Scientist: The target is a chalcone isomerase domain-containing protein from Pseudoalteromonas: MLGRLLLCLTLATNVAYASVAQKLIPSAKPVGDSPTLTYLFWDIYQATLYAPDGEFDTASPFILKLHYLRDLNGEEIAKRSIEEMKKQGFKDEVQLSAWFRQMRTIFPNVTNGTELYGLRTEQGSSRFYRGATLIGEVDDPQFTKHFFAIWLSENTSEPAMRKALLNEN

The starting nanobody, numbered sequentially like the target, is: QVQLQESGGGLVQAGGSLRLSCAASAAGVRIDLMGWYRQAPGKERAAAAAADSRGTTFAADSVKGRFTISRDNAKNTVYLQMNSLKPEDTAVYYCAAGLNYSSFDDYWGQGTQVTVSS

Structure prediction before any mutation:
């Protein structure tokens, strides 16, 4: 009659770690898909956009996660970001030069599997993380606007990626 | 400025082999990515195989095990050894080269015809 020992098969093997996105924005959920950027023959990174409750608004906090698939140095990443801003019509060379210097200081070398997070803060600044570690901030709303426009503007050089990130397929 | 010269295309019977070659003239410019796209009649251009300057290679699933890419960095030349050719491999093969990730510049050859008869 006592053969039903309740074994608490309890533990903790399913301890859910908060994702980096949820640590930065507690209600963060993906807005859309996780498309891959390809250059010529190589996959460069997989991108995911997170927002509170998965609801993107350019005037509210959001996170762009880049999961790198190829080794790049931080200077290449910064130069690419500047070239993308220029292609979208930003022409102030003095400002671009200043932003390049900030990004070159902030952006690390990456390898296959490195995850970088860009947070648009409530105040409109850009905070950057490698994994969960804060690696820098650009407290300039104009930078934040033009930096995230690289992926999220209608003028992006990667319109299929934008549509996938925003769930606008 | 980079210019690409392909060679080695032609007509071959199914099961045969061809070797494509692409030489880049790139005085003072370092080329990171070199490889081959192909375009079959009525199809979109698709990546076939590539190598970077560090020796990392890519091959499309449709050609894995049959095509081998190799690269001579000193000559800025990439080679595509195509074995066990099938009629489906019939296409114009284009050499493509990319300088680095920080720019959007890529360069394309004029293409070489490969025809695989059954």

Colleague: All structures and effects on binding here are computed rather than measured.

Scientist: What does Y101R do in the binder's CDR3?

Colleague: It gives a far poorer predicted binder. The tyrosine rests against target I44, L72 and R80, and its backbone hydrogen-bonds to R80. The arginine candidate has no reliable pose, but a positive charge plausibly suits this partly hydrophobic, partly basic patch badly.

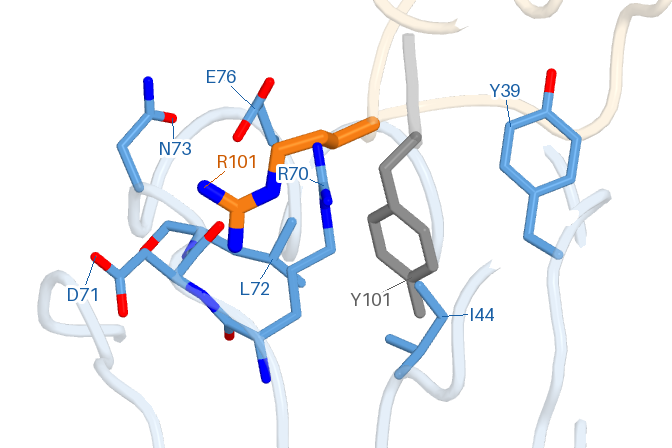
Y101R laid onto the earlier pose, with the old side chain gray, the new one orange and target residues, including I44, R70 and L72, blue. These views use one predicted model apiece and draw its polar contacts as dashes; a bond that most other predictions lack is treated as absent in the text.

Scientist: And proline at the same position, Y101P?

Colleague: The calculation disfavors it, and the binder's placement is again uncertain. Proline removes the aromatic ring and constrains the backbone. Losing the tyrosine's packing may be a cost both replacements share.

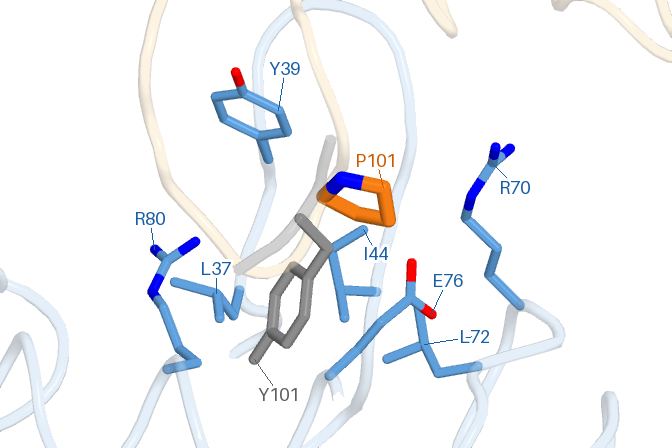
Y101P laid onto the earlier pose, near target I44, L72 and R80.

Scientist: How does A50L fare in CDR2?

Colleague: The modelled interface deteriorates sharply. The alanine's methyl group touches target F41. With leucine there is no dependable pose, so I can only infer that the space beside that ring is too tight for a larger side chain.

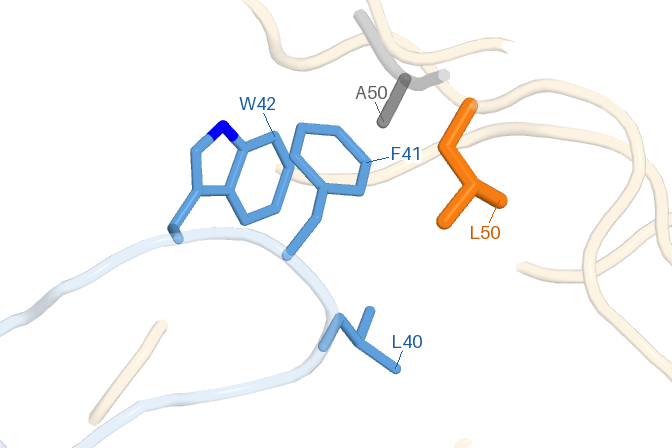
A50L beside target L40, F41 and W42.

Scientist: What about L99D in CDR3?

Colleague: Predicted binding is essentially unchanged, and the starting design remains the incumbent. Leucine only grazes target Y39, whereas aspartate makes a backbone hydrogen bond to it. Binder F104 also gains contact with Y39, but binder Y101 loses its hold on target I44 and R80. The gains and losses may cancel.

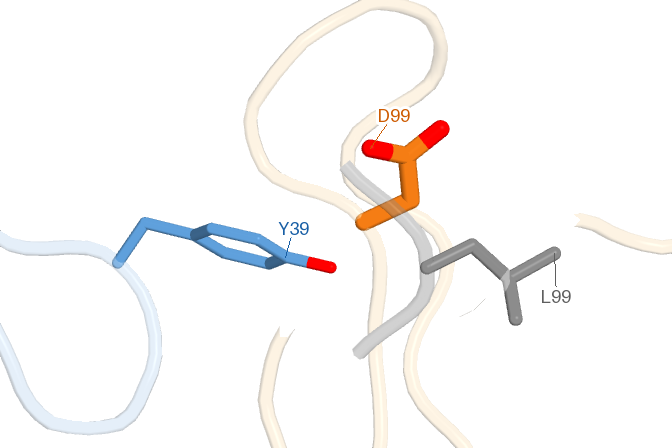
L99D beside target Y39.

Scientist: Further along that loop, what comes of D106W?

Colleague: It is a poorer predicted binder. Aspartate lies against target L40. Tryptophan keeps that contact and reaches target Y39, to which binder N100 gains a backbone hydrogen bond. These added contacts don't explain the decline.

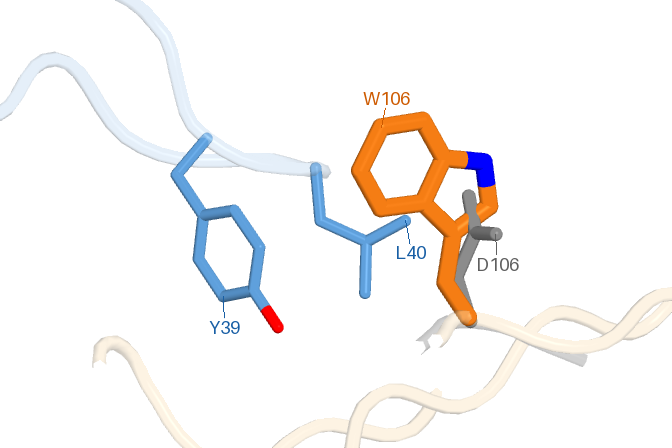
D106W with target Y39 and L40.

Scientist: Back at binder position 99, how does L99F do?

Colleague: It is strongly disfavored by the calculation, and no trustworthy pose emerges. Leucine hardly meets target Y39 and aspartate is tolerated, so lost leucine contacts are an unlikely cause. Perhaps the bulky ring disturbs the loop's shape.

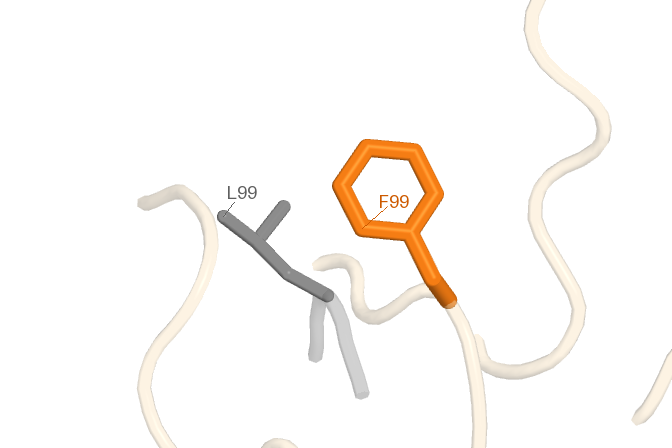
L99F, with no target residue near enough to be drawn.

Scientist: What happens with T56Y in CDR2?

Colleague: The modelled interface improves greatly, and this candidate becomes the incumbent. Threonine touches target W42, while the longer tyrosine lies against target R70 and hydrogen-bonds to D71. A ring with a polar tip seems well suited to this charged loop.

Nearby charges change partners too. Binder R54 leaves the like-charged target R70 for a salt bridge with target E76, whose backbone gains a hydrogen bond from binder S102. In exchange, binder D32 loses its salt bridge to R70 and sits near the like-charged E76, and binder Y101 loses its backbone bond to target R80.

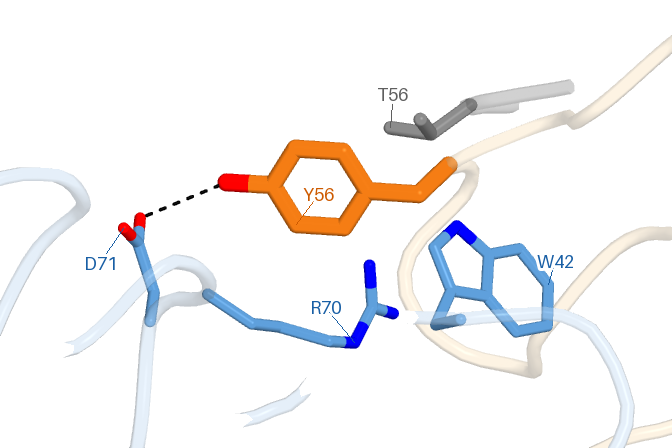
T56Y with target W42, R70 and D71.

Scientist: With that carried forward, what does nearby F58Y do?

Colleague: It makes a much poorer predicted binder. Either ring contacts target F41 and W42, but binder Y56 now loses its packing against target R70, and binder S102 trades its hydrogen bond to target E76 for simple contact. The added hydroxyl may be hard to accommodate by this aromatic patch, nudging other residues out of place.

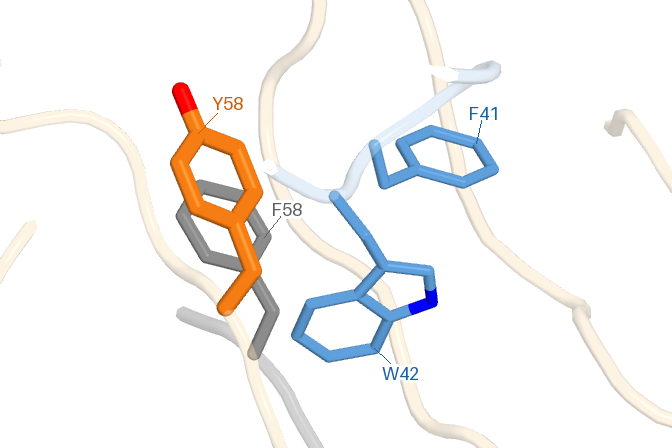
F58Y beside target F41 and W42.

Scientist: How about N100R in CDR3?

Colleague: The calculation heavily disfavors it. In the incumbent, the asparagine's backbone hydrogen-bonds to target Y39, while the arginine candidate cannot be placed with confidence. A long, charged side chain might upset the loop conformation that presents this backbone.

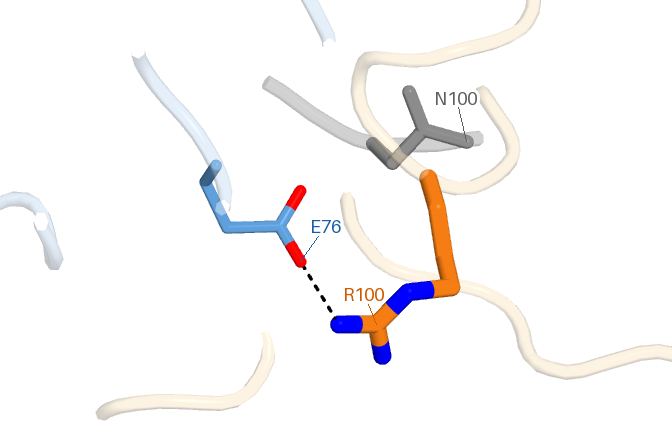
N100R with target E76.

Scientist: And F104Y, in the same loop?

Colleague: The modelled interface deteriorates markedly. Phenylalanine nestles against target L37, Y39 and R80. Tyrosine gives up L37, touches target K87 and hydrogen-bonds to R80 and E84. Elsewhere, binder D32 regains its salt bridge with target R70, but binder Y56 loses R70 and binder R54 loses its bridge to target E76. The hydroxyl may draw the ring from the hydrophobic strand toward the charged helix, at a cost the new bonds don't repay.

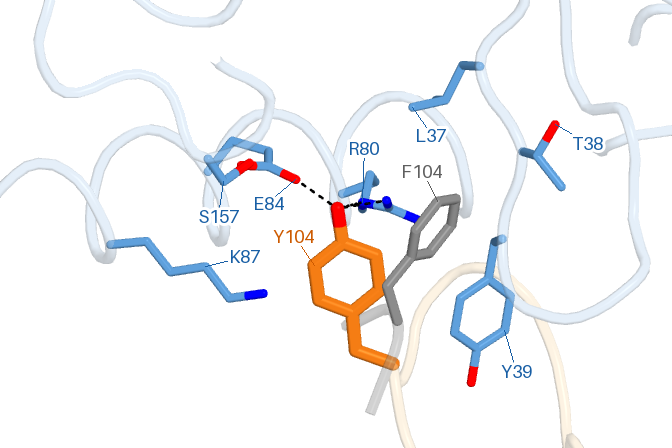
F104Y among target L37, Y39, R80, E84 and K87.

Scientist: What is the effect of L33I in CDR1?

Colleague: This is a better predicted binder and the new incumbent. Leucine contacts target Y39, L40 and W42, and isoleucine keeps these while adding F41. Branching closer to the backbone probably fits this hydrophobic stretch more snugly. The gain comes even though binder R54 is again near the like-charged target R70.

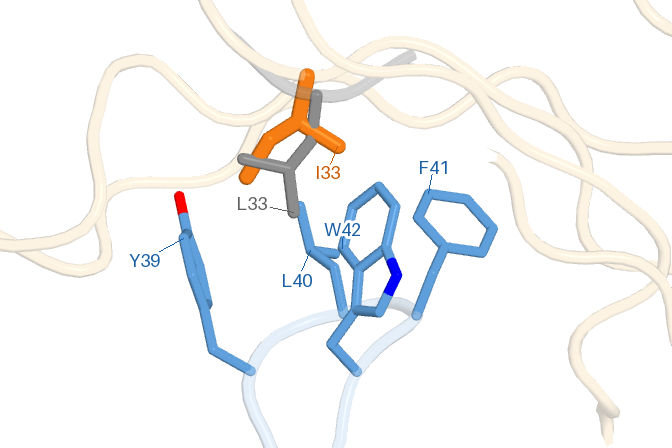
L33I with target Y39, L40, F41 and W42.

Scientist: What does D105E do in CDR3?

Colleague: It is favored by the calculation and joins the incumbent. Both acids make a backbone hydrogen bond to target Y39. With glutamate, binder L99 gains one as well, while binder I33 and Y37 stop packing against target L40. The extra methylene may let CDR3 settle better along the target strand, which would make the benefit indirect.

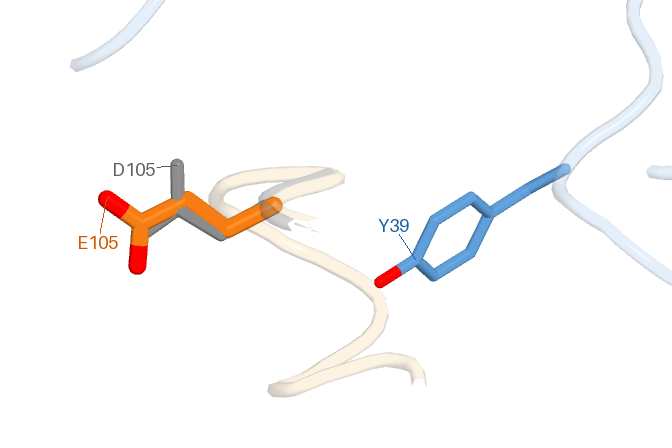
D105E beside target Y39.

Scientist: Returning to binder position 56, what about Y56S?

Colleague: The result is a far poorer predicted binder. Tyrosine lies across target R70 and D71 and hydrogen-bonds to D71, whereas serine merely brushes target W42. Binder L99 and N100 also lose their backbone bonds to target Y39, despite some new packing elsewhere. Serine and the original threonine both carry a hydroxyl, so the ring's reach and surface are probably what count.

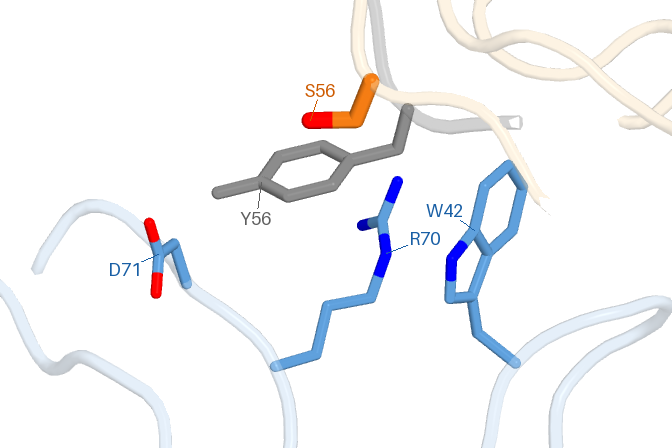
Y56S with target W42, R70 and D71.

Scientist: How does N100V in CDR3 compare with the incumbent?

Colleague: The modelled interface deteriorates severely. Valine touches target Y39 but lacks asparagine's backbone hydrogen bond to it. Binder R54 also loses its salt bridge to target E76, and binder Y56 its packing against target D71. Asparagine readily adopts backbone shapes that most residues find costly, which could account for both the valine and arginine results.

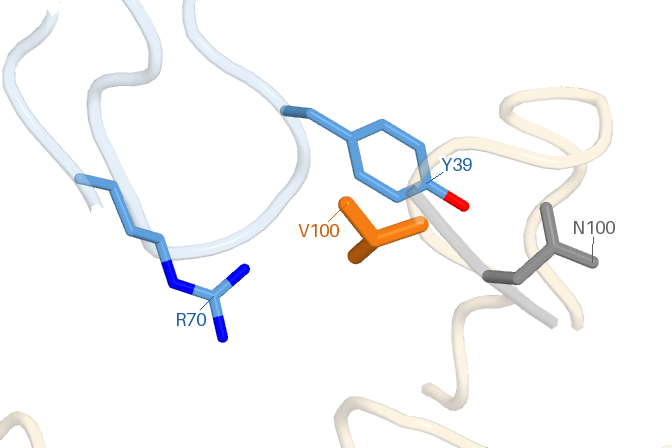
N100V with target Y39 and R70.

Scientist: And next door, Y101N?

Colleague: The calculation strongly disfavors it. In the incumbent, the tyrosine touches target Y39, W42, I44, R70 and L72 and hydrogen-bonds to R70. Asparagine keeps no stable contact, the binder shifts, and binder D52 loses its salt bridge to R70. Together with arginine and proline, this suggests that the large ring anchors the pose.

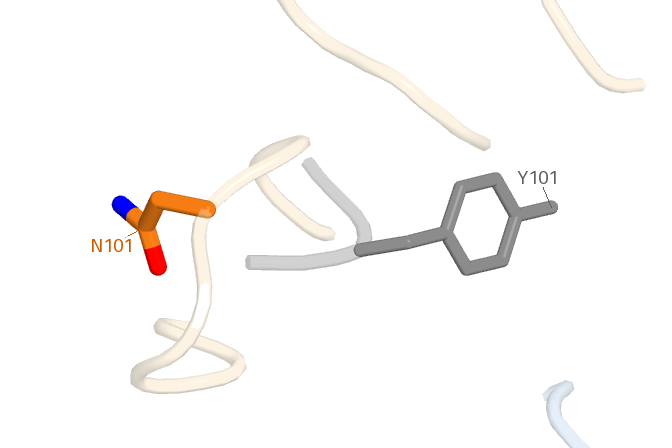
Y101N with the old binder laid onto the new pose and no target residue near enough to be drawn.

Scientist: Which design comes out best overall?

Colleague: The one carrying L33I+T56Y+D105E, a far better predicted binder than the start, with a confidently modelled interface: QVQLQESGGGLVQAGGSLRLSCAASAAGVRIDIMGWYRQAPGKERAAAAAADSRGYTFAADSVKGRFTISRDNAKNTVYLQMNSLKPEDTAVYYCAAGLNYSSFEDYWGQGTQVTVSS

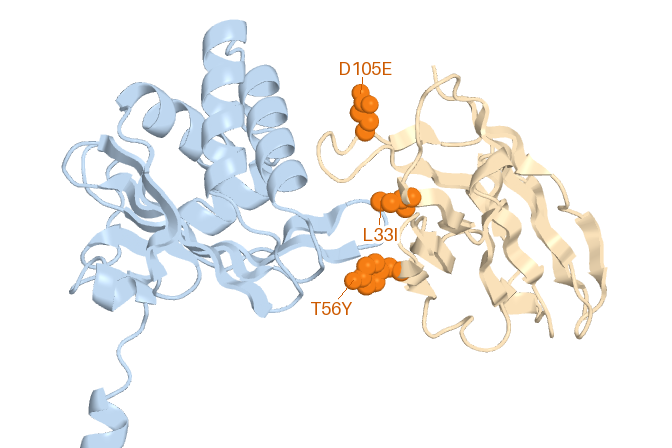
The whole final complex, with the target pale blue, the binder pale orange and the side chains of L33I+T56Y+D105E as orange spheres.

Scientist: So what does this target want from a binder?

Colleague: The predictions favor a close hydrophobic fit around target Y39 to W42. Binder I33, Y37, A47, A50, F58 and A96 surround target F41, with isoleucine preferred over leucine at 33 and small alanine over leucine at 50. Tyrosine is favored at binder 101, where it spans the target's hydrophobic strand residues and R70 loop, and at 56, where it reaches target R70 and D71. Salt bridges from binder D52 to target R70 and from binder R54 to target E76 accompany that packing.

The predictions also favor a CDR3 whose backbone hydrogen-bonds to target Y39, with asparagine at 100 and glutamate at 105. They argue against replacing that asparagine with arginine or valine, removing the rings at binder 56 or 101, adding bulk at 50, 99 or 106, and adding a hydroxyl to the phenylalanines at 58 or 104, even where such a replacement brings new contacts.